The target is a chromosome segregation ATPase from Cyanobacteriota, possibly a single domain of it: MLYLAQVHKNEFLDQPQLQLLARQEAENVWAIIPEEAFILLGKSNSLTEKLLVLVELSPTGDIEKIQEATNWVVDLVKTYLSTGITPEFLQQEAERAEQWRQNLTLQNQDLARRSLELEARREQIQALEESLQREKNNLQKDESAERC

The starting nanobody, numbered sequentially along its chain: EVQLVESGGGLVQPGGSLRLSCAASGFTLTGDDWIHWVRRAPGKGEELVARIDLGDGSTYYADSVKGRFTISADISKNTAYLQMNSLRVEDTAVYYCARLRFIPHYGIRVHTKEHWGQGTLVTVSS

Predicted starting complex, target first:
Amino acid sequence: MLYLAQVHKNEFLDQPQLQLLARQEAENVWAIIPEEAFILLGKSNSLTEKLLVLVELSPTGDIEKIQEATNWVVDLVKTYLSTGITPEFLQQEAERAEQWRQNLTLQNQDLARRSLELEARREQIQALEESLQREKNNLQKDESAERC
Amino acid sequence: EVQLVESGGGLVQPGGSLRLSCAASGFTLTGDDWIHWVRRAPGKGEELVARIDLGDGSTYYADSVKGRFTISADISKNTAYLQMNSLRVEDTAVYYCARLRFIPHYGIRVHTKEHWGQGTLVTVSS
């Protein structure tokens, strides 16, 4: 399990220690450790007081890997802080997208209404055309009957 | 309430002996505890004098006190002790007892920040 920690050298202990500051709970999900929680480092450790480190701990608490956090911090800046995207910005964009969605819904309702009106008028025109054709046919029949 | 109470300080002549006590109140000392004795002399910073791991009995002593001081504990009496022999003028200081407790945290064993007593004065003077 991956932790963000800080090196503490305490003259009252015979070993330096790491204060656990945050724990990775999932990819890109971290939680701050609010209480003071420390693990001991061995005396052969050469880490500088106050250095921030990333440490991988086994389920039993053994240190599997430890490295300076400098590059990790730079990567966080590049990934999350270089674009100006904030929770407030995202909220504003979501509100704008919802306004666009509502406008498109109204336009679709209007188009559907107009399509039904056009279809109804097309049916009216077809009925009138059929009626006119029947009248034309009846006049031709009446003309044929007068010869006779 | 969690408390550590030191006692046994006083005035003693060089070469004399004192025994300091550190009684825990509001909690029970267990094998998950380390007990430290720390001293602060006038005009000086704090110095670790001795430590005992109550779990395995291992001890640590500062070079300045090795062979003269002995740290011990009696868990049944909830008390740790510092036996100070062959006292010197430079041992004059306020002596503090501190406790470090190991607890589980997110499935691993960590320790908490130290708890300190209020201190007891030891004066070594002719």

All structures and binding changes here are computed predictions, not laboratory observations.

Problem. The first mutant carries H105D and I108L in the binder's CDR3 loop. H105 only grazes target I33, E35 and A37, while I108 rests against target G61. How does it compare with its parent, the starting design?

Solution. It is expected to be a weaker binder, so the parent stays. No reliable bound structure emerges, and neither swap can be singled out.

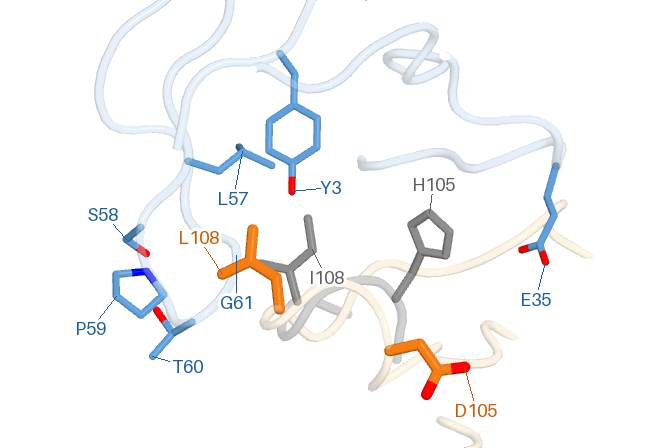
I108L and H105D near target E35 and G61, with old side chains gray, new ones orange and target residues blue. Each close-up shows one of several predicted models, with close polar atoms joined by dashes; the text follows the consensus of the predictions, so the two can differ.

Problem. F102V and H111V alter CDR3. F102 touches target L40; H111 contacts target F38 and L40, hydrogen-bonds to Q17 and pairs backbones with F38. What happens?

Solution. A weaker binder is expected. Its placement is uncertain, but two smaller side chains may cover target L40 less well.

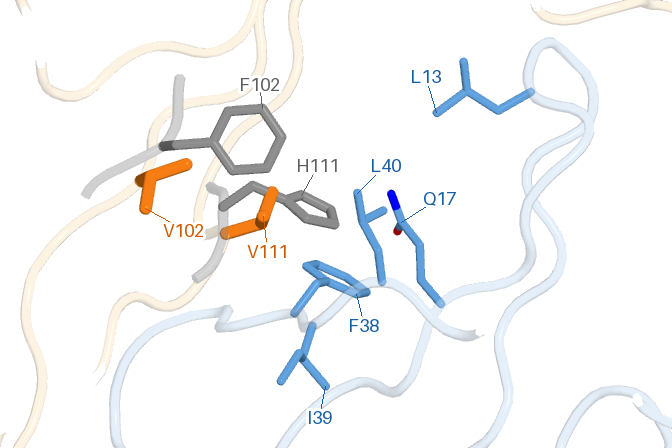
H111V and F102V beside target Q17, F38 and L40.

Problem. In CDR3, V110 lies against target A37 and I39. What does V110F do?

Solution. This mutant is expected to be a weaker binder. It has no dependable pose, though the ring may be too bulky for the site.

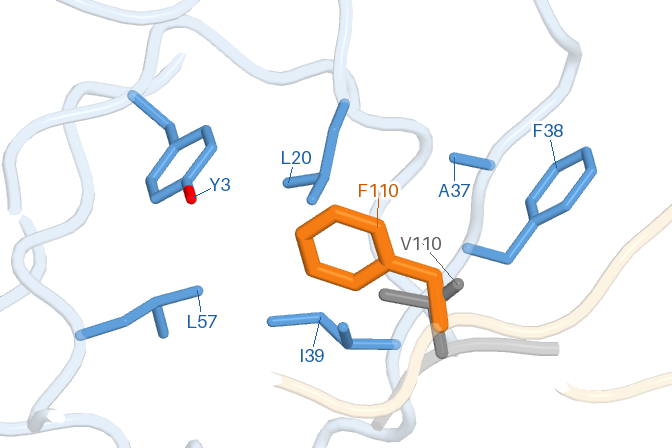
V110F among target L20, A37 and I39.

Problem. K113, also in CDR3, leans on target E36. How does K113Y fare?

Solution. The prediction is a weaker binder, with unresolved contacts. Removing a positive charge beside a glutamate may contribute.

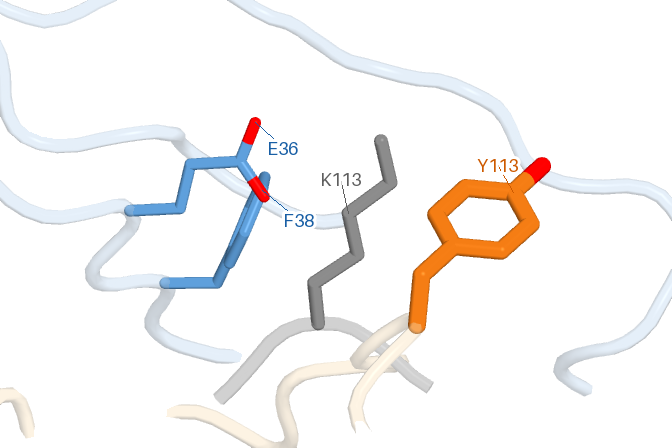
K113Y, overlaid on the parent's pose, with target E36 and F38.

Problem. F102Y adds a hydroxyl to the binder ring that touches target L40. What follows?

Solution. It is expected to be a weaker binder. The geometry is unclear, but a polar group may suit this leucine contact poorly.

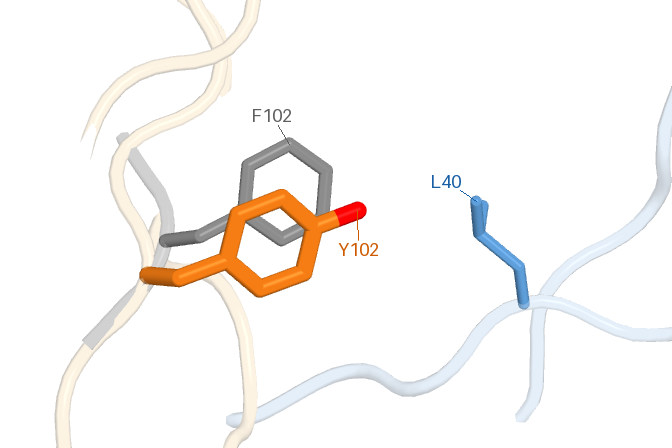
F102Y next to target L40.

Problem. CDR3's G107 just brushes target P59. What is the effect of G107A?

Solution. A weaker binder is expected, with no trustworthy placement. The loop may need glycine's small size or backbone freedom.

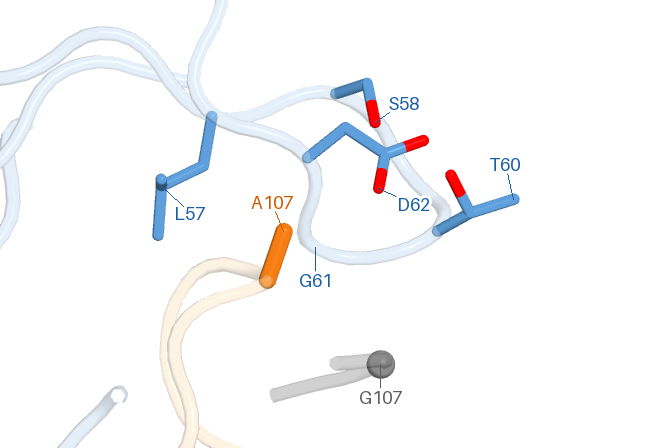
G107A, overlaid on the parent's pose, near target S58, T60 and G61.

Problem. Binder I108 sits against target G61. How does I108P compare?

Solution. It is expected to be a stronger binder and becomes the parent. P108 touches target T60 and G61. Binder I103 gains target A37, and binder H105 and Y106 gain backbone hydrogen bonds to target R23 and Y3, respectively. Binder W34, L48 and Y106 lose their respective packing against target L13, F12 and R23. Proline may hold CDR3 in a better-fitting shape.

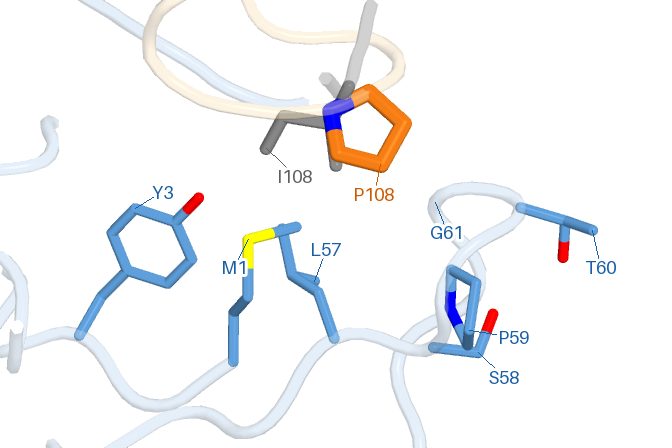
I108P beside target Y3, T60 and G61.

Problem. L100R and H111F change CDR3 together. In this parent, L100 has no lasting target contact, while H111 touches target F38 and pairs with its backbone. What results?

Solution. A stronger binder is expected, and both swaps carry forward. R100 hydrogen-bonds to target Q15. F111 keeps the backbone pairing and spreads across target Q17, F38, I39 and L40. The polar bond, broader coverage of a hydrophobic strand, or both could explain the gain.

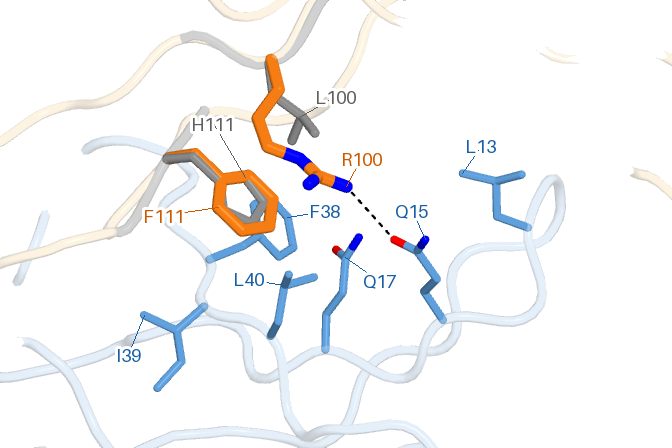
H111F and L100R with target Q15, Q17, F38 and L40.

Problem. Consider Y106F with K113I. CDR3's Y106 lies along target I33, P34 and E35, hydrogen-bonds to E35, and makes backbone bonds to Y3 and R23. Binder K113 touches target E36 and F38. How does the pair fare?

Solution. The mutant is expected to be a weaker binder. F106 loses only the E35 hydrogen bond, and I113 has no steady contact, although binder T112 gains a bond to target E36's backbone. Either loss could matter.

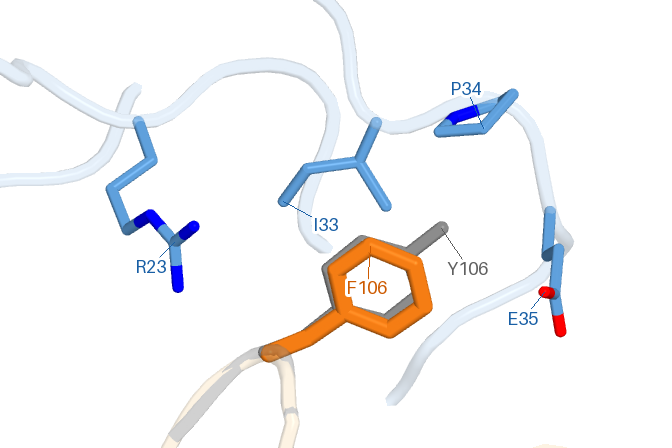
Y106F near target R23, I33, P34 and E35.

Problem. Binder F111 covers target Q17, F38, I39 and L40. What does F111N do?

Solution. The expectation is a weaker binder. N111 retains only the backbone bond to target F38. Binder R100 gains a hydrogen bond to target Q17, apparently too little to replace the ring's packing.

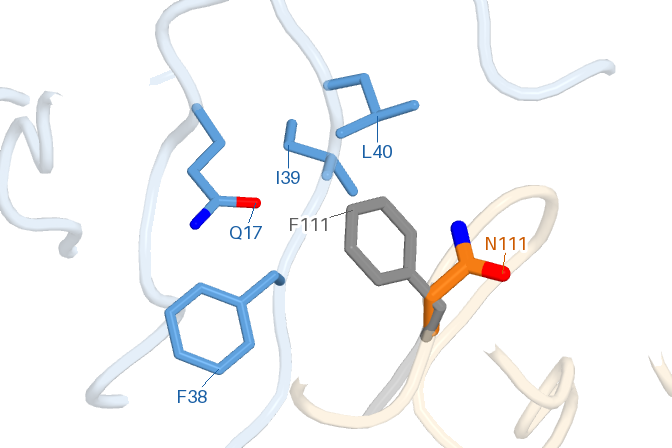
F111N facing target Q17, F38, I39 and L40.

Problem. Y106L and F111V replace the binder rings lying along target I33 to E35 and F38 to L40, respectively. What happens?

Solution. This mutant is expected to be about as strong a binder as the parent, which stays. L106 keeps its backbone bonds and target I33, but loses P34 and E35. V111 keeps its backbone bond and packing with target F38 and L40. Binder V110 loses target A37, while binder R100 and H105 gain hydrogen bonds to target Q17 and E35, respectively. These bonds and the remaining hydrophobic contacts may offset the losses.

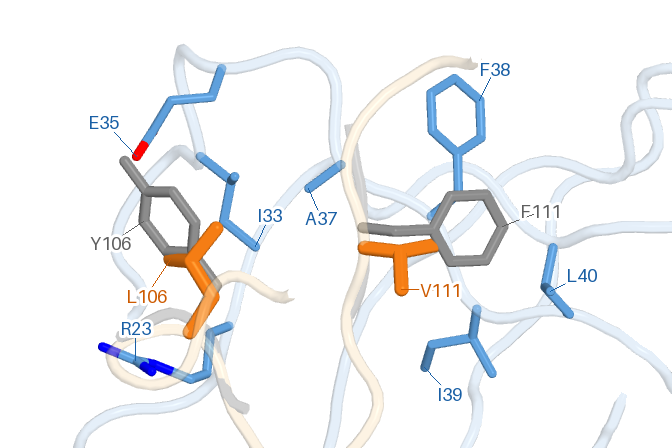
Y106L and F111V with target I33, E35, F38 and L40.

Problem. CDR3's R109 touches target G61 and forms a salt bridge with D62; binder F111 covers the target's F38 strand. What about R109T with F111A?

Solution. It is expected to be a weaker binder. T109 still touches target G61 and bonds to its backbone, but the salt bridge disappears, as does the packing at binder position 111. Binder Y106 trades its backbone bond to target R23 for packing. Both swaps may contribute.

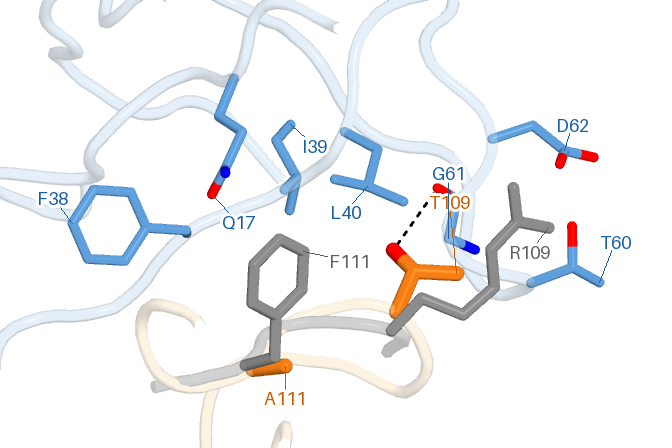
F111A and R109T near target F38, G61 and D62.

Problem. F111A alone removes the binder ring from target Q17, F38, I39 and L40. What follows?

Solution. A weaker binder is expected. As with asparagine, the backbone pairing survives and binder R100 bonds to target Q17, suggesting that the missing hydrophobic packing is what counts.

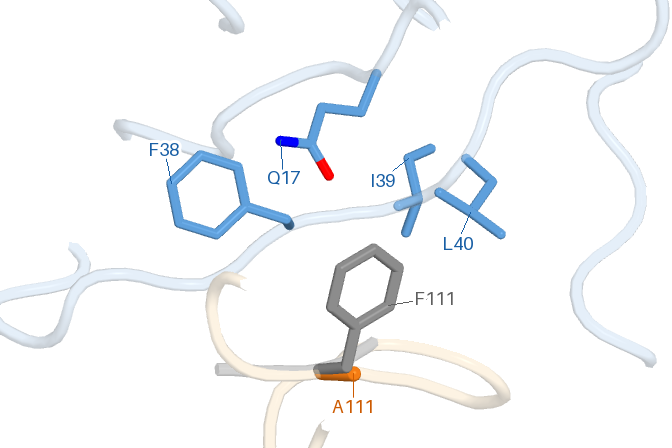
F111A opposite target Q17, F38, I39 and L40.

Problem. Binder R100 hydrogen-bonds to target Q15, and binder F111 covers the target's F38 strand. How do R100I and F111Y fare together?

Solution. They are expected to make a weaker binder. Y111 keeps the strand contacts and hydrogen-bonds to target Q17, but I100 finds no stable partner. Losing the Q15 bond may be responsible, though neither swap is tested alone.

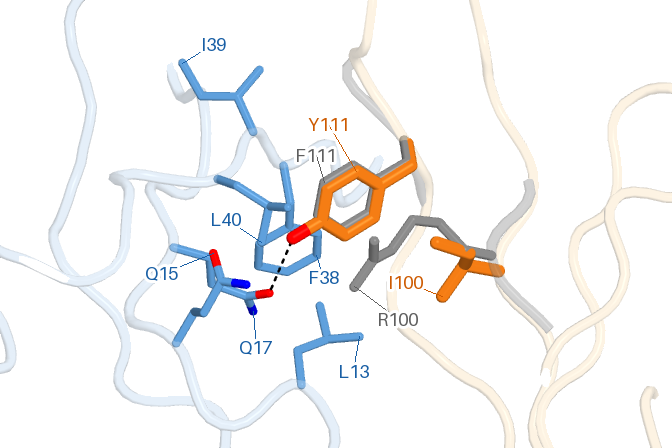
F111Y and R100I beside target Q15, Q17 and F38.

Problem. In CDR3, P108 touches target T60 and G61, and E114 hydrogen-bonds to target N10. What do P108Y and E114Y do?

Solution. The mutant is expected to be a far weaker binder and cannot be placed reliably. Losing proline's constraint may disturb the loop, but E114Y could also contribute.

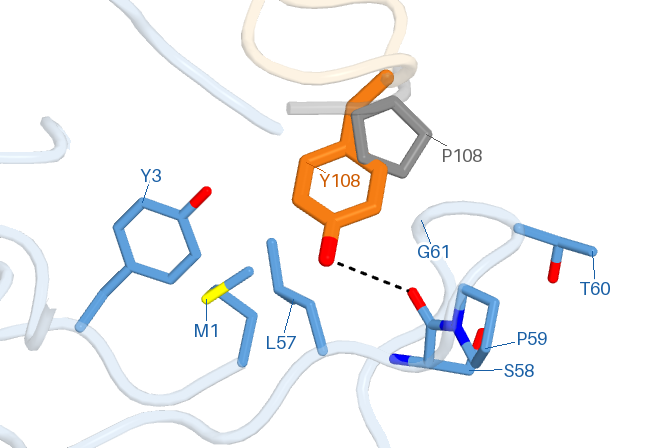
P108Y near target Y3, T60 and G61.

Problem. E114D shortens the binder side chain that hydrogen-bonds to target N10. What results?

Solution. A stronger binder is expected, and the swap is kept. D114 gives up that bond and rests against target F12, where binder H36 gains contact and binder E46 loses it. Binder R109 adds a hydrogen bond to target G61's backbone. The shorter side chain may let the interface settle more favorably.

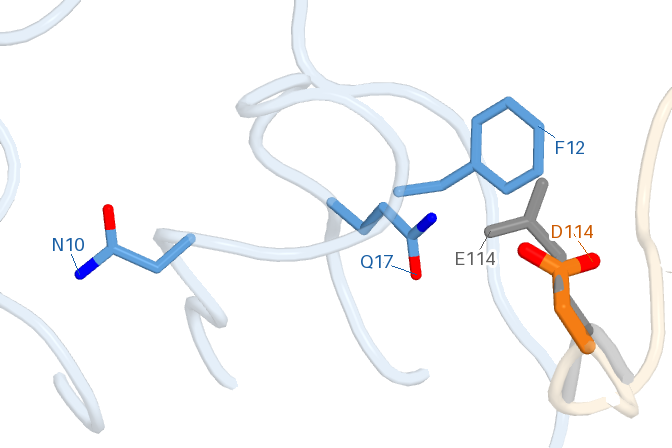
E114D with target N10, F12 and Q17.

The best design carries L100R, I108P, H111F and E114D. It is expected to be a far stronger binder than the start, with moderate confidence in its modelled interface.

Its sequence: EVQLVESGGGLVQPGGSLRLSCAASGFTLTGDDWIHWVRRAPGKGEELVARIDLGDGSTYYADSVKGRFTISADISKNTAYLQMNSLRVEDTAVYYCARRRFIPHYGPRVFTKDHWGQGTLVTVSS

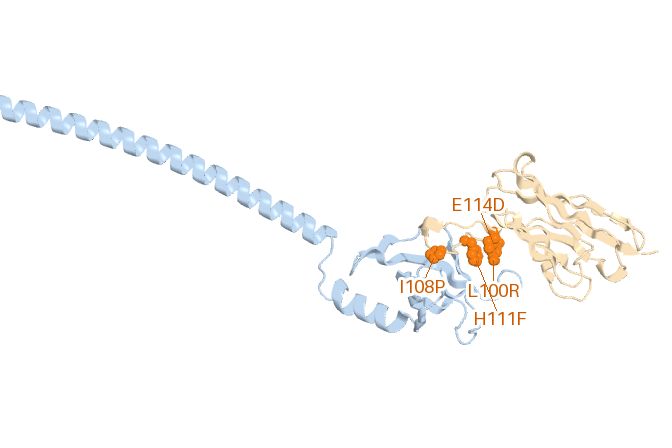
The final complex, with the target pale blue, the binder pale orange and changed side chains as orange spheres.

For this target, the predictions favor a CDR3 that pairs backbones with target F38 and covers the surrounding hydrophobic strand. Binder position 110 suits valine rather than phenylalanine. Position 111 suits phenylalanine rather than alanine or asparagine, with valine tolerated alongside Y106L.

Near target T60 to D62, they favor binder G107, a rigid P108 and, less certainly, a positive R109. Binder position 106 supplies backbone bonds to target Y3 and R23 and need not always be aromatic. A short D114 joins binder H36 and W116 around target F12, while framework V38 and L48 meet target L13. Binder R100 is retained, but its own benefit is unproven and it has no steady contact in the final model. The predictions also discourage alanine at binder position 107 and tyrosine at 102 or 113.